Fitting an antibody Fv to a bacterial nucleotide hydrolase

A surface that mixes acidic and basic side chains with aromatic rings and aliphatic carbon poses a double problem. A binder must cover the nonpolar parts closely while finding partners for the polar groups it takes out of water. The target here, a putative bacterial 2'-deoxynucleoside 5'-phosphate N-hydrolase 1, presents such a surface across helices, strands and loops.

The target sequence is MNKKVYFAGSIRGGRVDAALYQRIIEYIKKTDDVLTEHIGDLSLSVLEQGRDKDALIYEQDTAWLRECDVLIAECTCPSLGVGYELAYAEKYEKPCHIFYDKNKAELSAMLTGDSYFNIHPYEKEEDIYPILDSILK

The starting Fv is VH: QVQLVQSGAEVKKPGASVKVSCKAFGYTSTSRGMHWVRQAPGQGLEWVGWIDTNDGYTRYAQKFQGRVTMTRDTSISTAYMELSRLRSDDTAVYYCARRGRGVARGLDSWGQGTMVTVSS VL: DIQMTQSPSSVSASVGDRVTIACQASQYIFNNLNWYQQRPGKAPQLLIYAASKLVSGVPSRFSGSGSGTDFTLTINSLQPEDFATYYCQQSLLPPLTFGGGTKLEIK

Modelled complex:
Amino acid sequence: MNKKVYFAGSIRGGRVDAALYQRIIEYIKKTDDVLTEHIGDLSLSVLEQGRDKDALIYEQDTAWLRECDVLIAECTCPSLGVGYELAYAEKYEKPCHIFYDKNKAELSAMLTGDSYFNIHPYEKEEDIYPILDSILK
Amino acid sequence: QVQLVQSGAEVKKPGASVKVSCKAFGYTSTSRGMHWVRQAPGQGLEWVGWIDTNDGYTRYAQKFQGRVTMTRDTSISTAYMELSRLRSDDTAVYYCARRGRGVARGLDSWGQGTMVTVSS
Amino acid sequence: DIQMTQSPSSVSASVGDRVTIACQASQYIFNNLNWYQQRPGKAPQLLIYAASKLVSGVPSRFSGSGSGTDFTLTINSLQPEDFATYYCQQSLLPPLTFGGGTKLEIK
């Protein structure tokens, strides 16, 4: 059975690596379902519509967090939203896996200090995919 | 420190239902979800499911989907597990258990167990 | 579902011995492995989480090691109160699954 994956990444946190996120999402989609596959569309909707749709975004994303089997986060670019999503997922006892480029960033103690999270530092993008295979396959 | 106290033993006939309660005591009694785990006599441990005690969201092991219903009453800090269409192989001790803070996803608080016996 | 295989199913040992219990997962689970002790007639008690981290109050003679698929619980200098059944449990993905147990008999 396909797993339902919630992918989290920074949309508004300074440097957005949308191309990396899309490559990760497409890799996961080879075997499983990604609930948040249109992560860039949500960002565009917020920017284009102002704040009128914040409640709709929140309701959809939290419904997906409750529905998912696993959360996969890319945290190289800091994001308050990803931090919130991780805390929300922990509340619902969802497995959480955090990836970050250890040459570009260090994670907050709020993440590294919480033994609930599975943290995966990486050096090169290609390091991510075998770890995803271990999580999902 | 949280303490979990379960309802007493039950004897049921095949086809009946049973509802087991688990009341939480302590300063964190309503802040986390509740797991249910069973153990047939002389056998190992088997996860039944989980409920968020604040909003009632549930997740069940596939084996029990359609026969188990987990609920809660936050006003009395109590979680419930109801298992329907009982069979003799549902005879087991049923435990409630809770994940503690700072133990990753380990279950560090357990109820005393409720023996459910299903026999003709 | 992730299957957890424990060995041996039982072991007899003397007070003061070192005992090891093995647990193998059917897939890679990183360090998402817990160990429980269950005394006869009692509920399980968490001993070790995240493969190797001791719960507060657990004696230091207990230790856990391993990652990936192969894990070990070790009891150094076995004591009479260690008579119990021990279970491993994976927490990578639901459903949560347990090993079949290892009954430790002191003799």

Residues are numbered sequentially along each chain, not by an antibody convention. Every structure and outcome here is a computed prediction, with no measurement of binding behind it.

The first round puts lysine in place of heavy-chain Trp50, a CDR-H2 residue that lies against the target's Tyr92 and Glu93 and hydrogen-bonds to the glutamate. The variant ranks far worse than the start. It has no reliably predicted pose, so its contacts are unknown. Lysine could in principle pair with glutamate, but a flexible chain is probably a poor substitute for the broad, rigid indole.

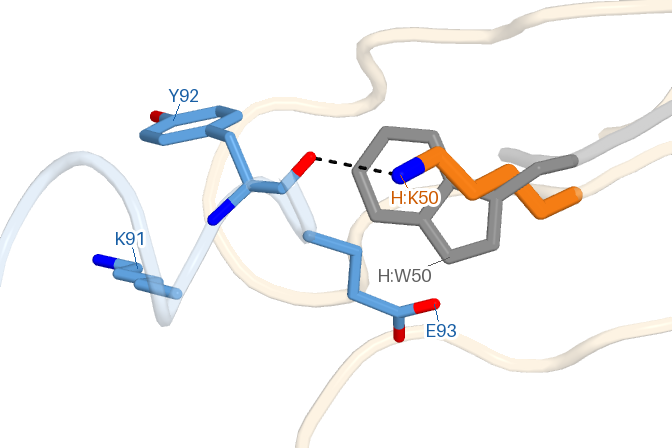
Lysine in place of heavy-chain Trp50 near target Lys91, Tyr92 and Glu93, with the old side chain gray, the new one orange and target residues blue. Throughout, dashed lines are the polar contacts of just the one model drawn; the text follows the consensus of the predictions, so the two can differ.

Next comes leucine in place of light-chain Phe30, whose ring extends from CDR-L1 onto a patch formed by target His97, His120, Ile131, Ser134 and Ile135. This too ranks far worse, and the complex cannot be placed with confidence. Leucine is still hydrophobic, which suggests that the patch needs the ring's reach or flatness as well.

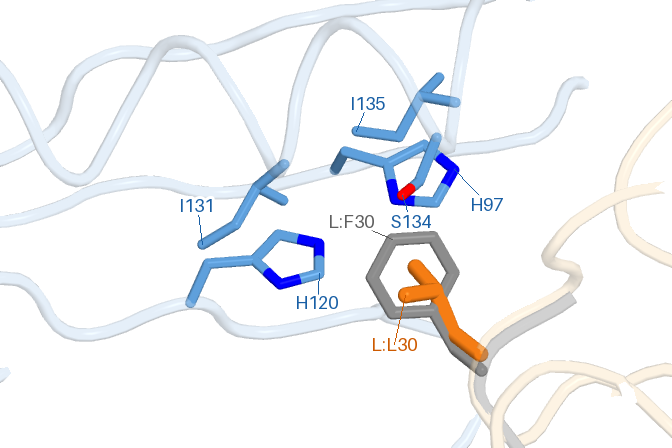
Leucine in place of light-chain Phe30, with target His97, His120, Ile131, Ser134 and Ile135.

Heavy-chain Asp55, in CDR-H2, touches target Tyr92 and forms a hydrogen bond with it. With isoleucine in its place the design ranks worse, and its pose becomes uncertain. A hydrocarbon side chain cannot accept a hydrogen bond, which may account for the loss.

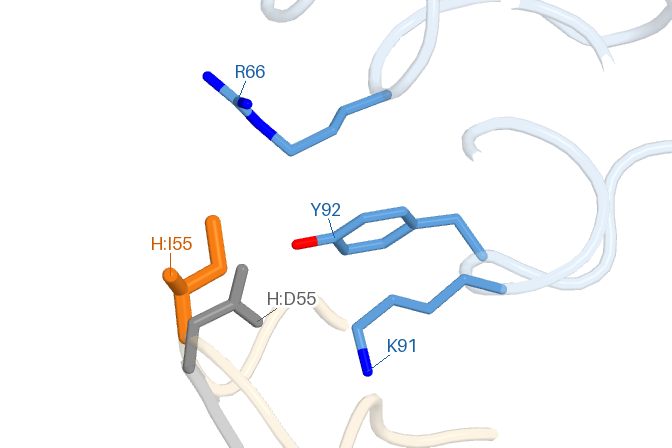
Isoleucine in place of heavy-chain Asp55, with target Arg66, Lys91 and Tyr92.

The fourth round tries phenylalanine in place of heavy-chain Arg105, a CDR-H3 residue resting on target Tyr116. The result ranks far worse and offers no dependable structure. Although two aromatic rings might seem natural partners, this largely polar stretch of the target may better suit arginine's length, charge and hydrogen-bond donors.

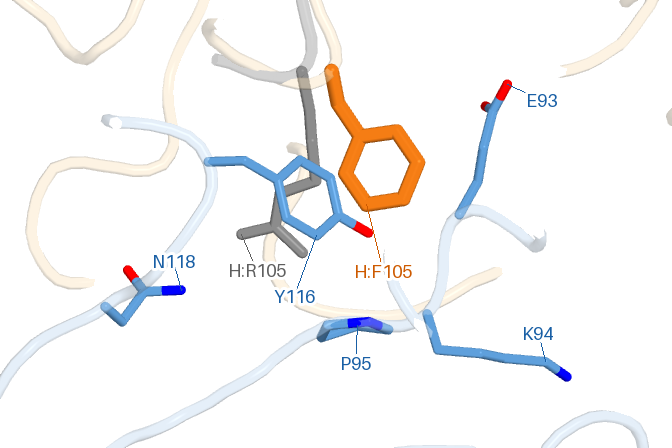
Phenylalanine in place of heavy-chain Arg105, with target Glu93, Lys94, Pro95, Tyr116 and Asn118.

Isoleucine then goes in place of light-chain Tyr49, a framework residue that only grazes target Ser115. The ranking is about the same, and the starting Fv remains the best design so far. The isoleucine makes no lasting contact. Elsewhere, light-chain Pro94 meets target Pro95, while light-chain Phe30 loses touch with target His97. Position 49 seems too peripheral to matter much.

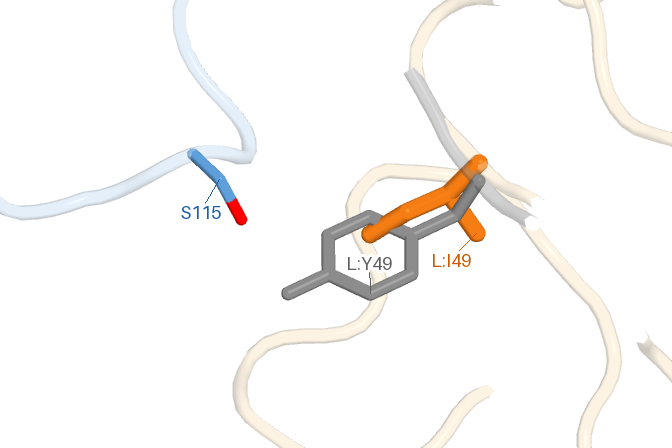
Isoleucine in place of light-chain Tyr49, near target Ser115.

The sixth round puts asparagine in place of heavy-chain Asp52, which sits in CDR-H2, forms a salt bridge with target Lys91 and leans on target Tyr92. The design ranks better, and the swap is carried forward. Asn52 keeps the tyrosine contact and gives up the salt bridge. The contacts alone do not explain the gain, though a neutral amide of similar shape may cost less to remove from water than a carboxylate.

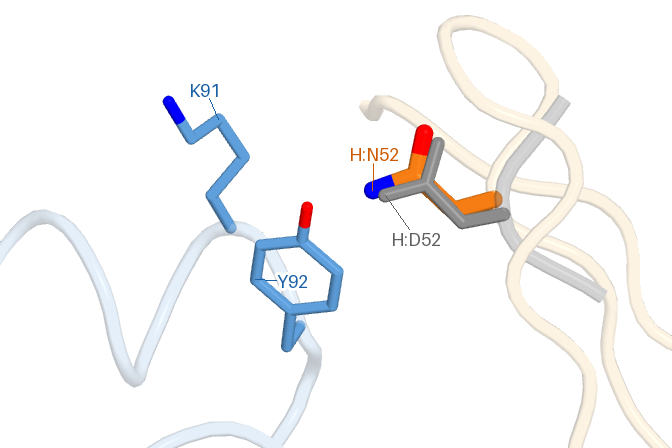
Asparagine in place of heavy-chain Asp52, with target Lys91 and Tyr92.

On this background, phenylalanine is tried in place of heavy-chain Asp55, the hydrogen-bond partner of target Tyr92. It ranks far worse than the best design so far, with no trustworthy pose. Like isoleucine, phenylalanine lacks an oxygen to accept the bond, and its bulk may add crowding.

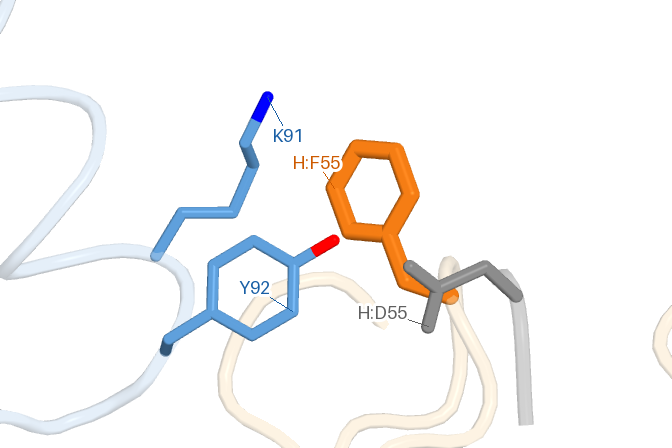
Phenylalanine in place of heavy-chain Asp55, laid onto the earlier design's pose beside target Lys91 and Tyr92.

The eighth round puts tyrosine in place of heavy-chain Arg32, a CDR-H1 residue with no persistent hold on the target. The ranking hardly moves, and arginine stays. Tyrosine does not engage the target steadily either, which is presumably why so large a chemical change has so little effect.

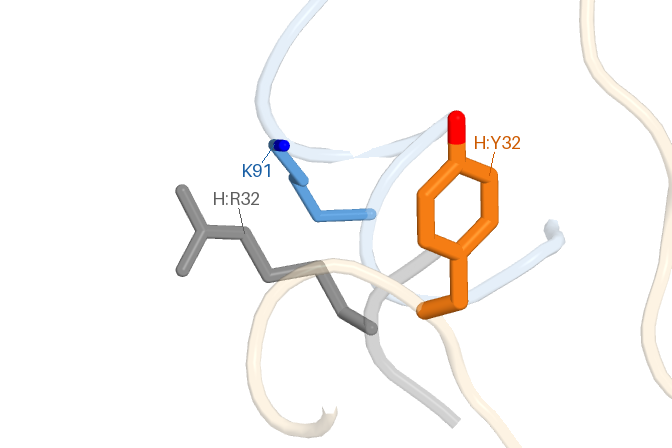
Tyrosine in place of heavy-chain Arg32, shown with target Lys91.

Asparagine is next tried in place of light-chain Phe30, the ring covering the target's patch of histidines and isoleucines. The variant ranks far worse, and its placement is unresolved. Taken with the leucine result, this points to a need for a large aromatic face, since neither a smaller nonpolar side chain nor a polar one stands in for it.

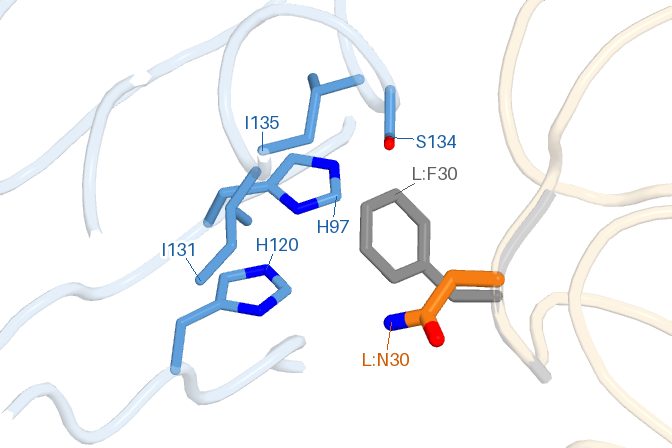
Asparagine in place of light-chain Phe30, with target His97, His120, Ile131, Ser134 and Ile135.

In CDR-H3, heavy-chain Ala104 touches target Ser115 and hydrogen-bonds to it through the backbone. Glycine in its place ranks better and joins Asn52 in the best design so far. The backbone bond survives without the methyl group's contact, and heavy-chain Arg99 now also presses against target Glu90. Glycine's greater backbone freedom may let the loop settle more comfortably.

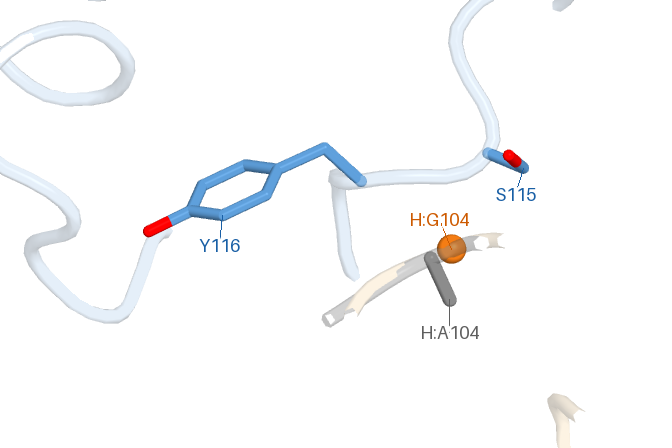
Glycine in place of heavy-chain Ala104, with target Ser115 and Tyr116.

The eleventh round puts histidine in place of heavy-chain Asp55, again changing the group bonded to target Tyr92. The design ranks far worse and yields no credible pose. Histidine can form hydrogen bonds, so polarity alone appears insufficient. All three replacements fit the idea that this position favors a small, negatively charged acceptor, although they do not separate size from charge.

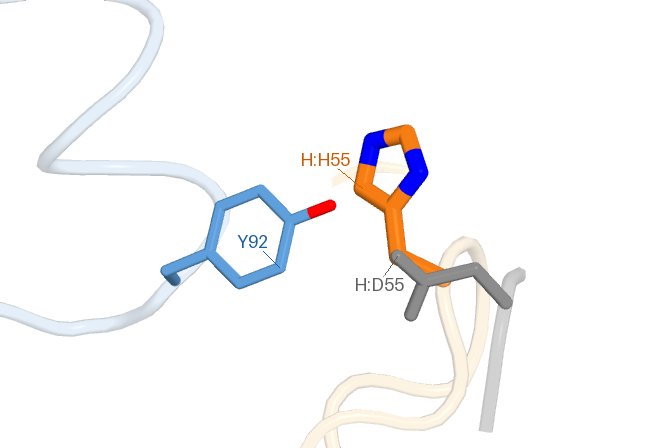
Histidine in place of heavy-chain Asp55, laid onto the earlier design's pose beside target Tyr92.

Glycine then goes in place of heavy-chain Tyr57. This CDR-H2 tyrosine lies against target Arg66 and Tyr92, and it hydrogen-bonds to the Arg66 backbone and to target Lys94. Without it the design ranks far worse, and the predicted arrangement is unreliable. The swap removes ring and hydroxyl together and may also loosen the loop, so any of these could contribute.

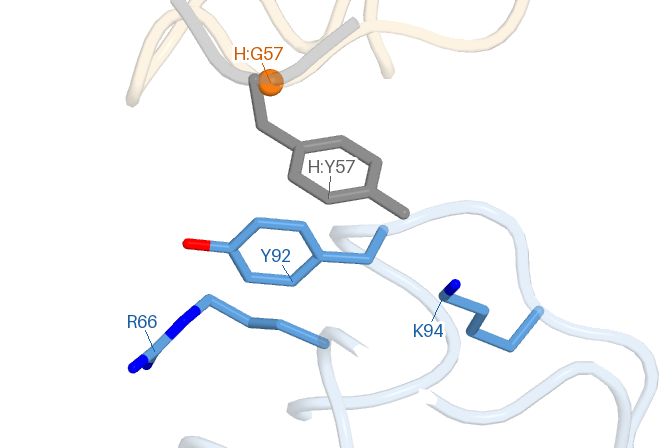
Glycine in place of heavy-chain Tyr57, laid onto the earlier design's pose with target Arg66, Tyr92 and Lys94.

The thirteenth round tries phenylalanine in place of light-chain Leu92, a CDR-L3 residue that just brushes target Pro95 and His97. This ranks better and is kept. Phe92 reaches target Ile135, which light-chain Phe30 also touches. The larger side chain probably extends the nonpolar cover over that part of the target's helix.

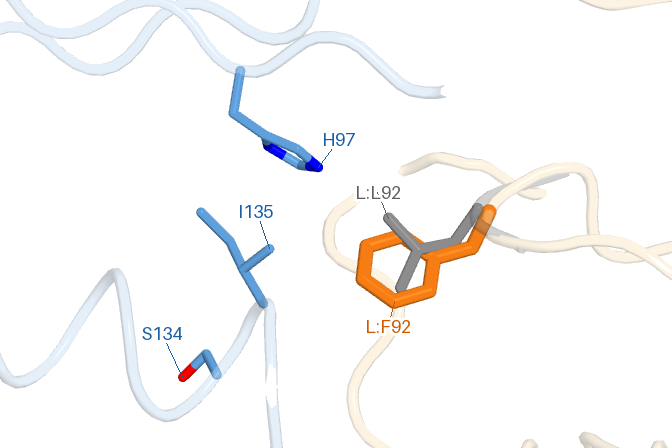
Phenylalanine in place of light-chain Leu92, with target His97, Ser134 and Ile135.

Lysine is then put in place of heavy-chain Arg99, which reaches from CDR-H3 to form salt bridges with target Glu90 and Glu93 while lying against Glu90 and target Tyr116. Though the charge is unchanged, the variant ranks far worse. Lys99 touches and pairs with Glu93 alone, leaving Glu90 and Tyr116 behind. Arginine's wide, flat guanidinium group can apparently span the carboxylates in a way that lysine's compact ammonium group cannot.

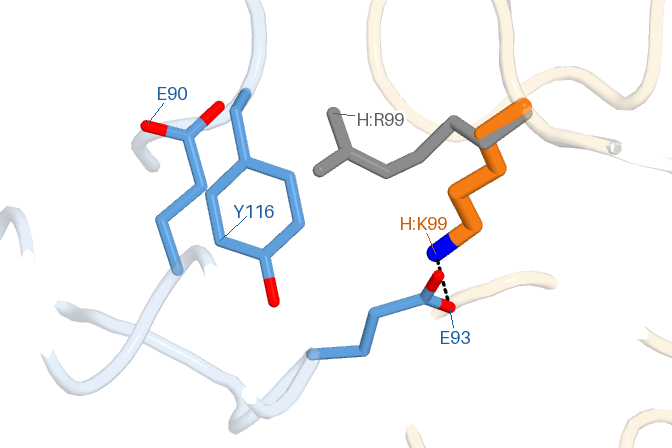
Lysine in place of heavy-chain Arg99, with target Glu90, Glu93 and Tyr116.

The fifteenth round puts glutamate in place of heavy-chain Arg59, a CDR-H2 residue that pairs with target Asp69 but sits near the like charge of target Lys94. The reversal ranks worse and is dropped. Glu59 does form a salt bridge with Lys94, but the Asp69 pairing disappears, as does the hydrogen bond from heavy-chain Trp50 to target Glu93. The new ion pair seems not to repay those losses.

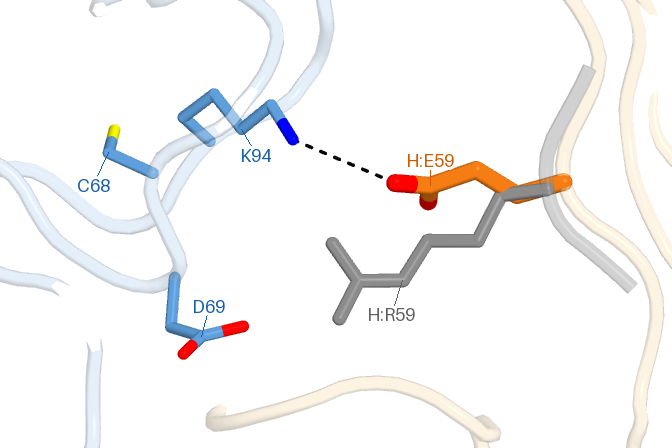
Glutamate in place of heavy-chain Arg59, with target Cys68, Asp69 and Lys94.

The best design overall carries heavy-chain Asn52 and Gly104 and light-chain Phe92. It ranks far better than the start, and its interface is predicted with confidence.

Its sequence is VH: QVQLVQSGAEVKKPGASVKVSCKAFGYTSTSRGMHWVRQAPGQGLEWVGWINTNDGYTRYAQKFQGRVTMTRDTSISTAYMELSRLRSDDTAVYYCARRGRGVGRGLDSWGQGTMVTVSS VL: DIQMTQSPSSVSASVGDRVTIACQASQYIFNNLNWYQQRPGKAPQLLIYAASKLVSGVPSRFSGSGSGTDFTLTINSLQPEDFATYYCQQSFLPPLTFGGGTKLEIK

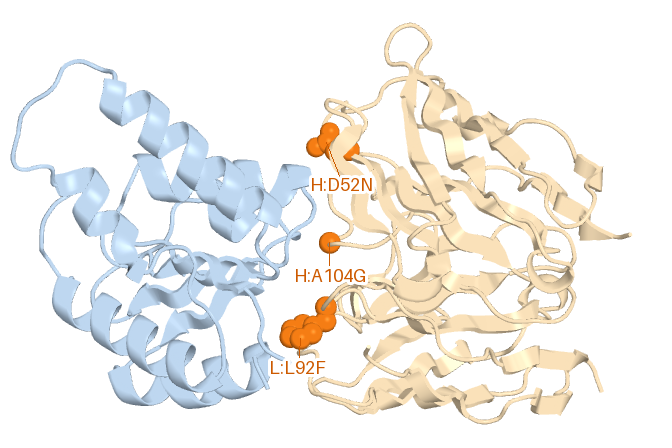
The whole final complex, with the target pale blue, the binder pale orange and the side chains that differ from the start as orange spheres.

The predictions favor a binder that holds two neighboring regions of this target. Around the target's Glu90, Tyr92 and Glu93, the heavy chain supplies aromatic side chains that also hydrogen-bond, Trp50 and Tyr57, along with a small acceptor, Asp55. It also supplies arginines: Arg99 to span the glutamates, Arg105 to lie on target Tyr116, and Arg59 to pair with target Asp69. On the target's patch around His97, Ile131 and Ile135, the light chain supplies flat nonpolar rings, with Phe30 across the patch and Phe92 on Ile135. Neutral asparagine is preferred to aspartate at heavy-chain position 52, and glycine to alanine at heavy-chain position 104.

The predictions disfavor shrinking the contacting aromatics, putting bulkier uncharged residues at heavy-chain position 55, trading heavy-chain Arg105 for phenylalanine, and reversing the charge at heavy-chain position 59. They also warn against treating lysine as equivalent to arginine, or leucine to phenylalanine, because at the main contacts predicted binding appears to depend on a side chain's shape as well as its chemical class.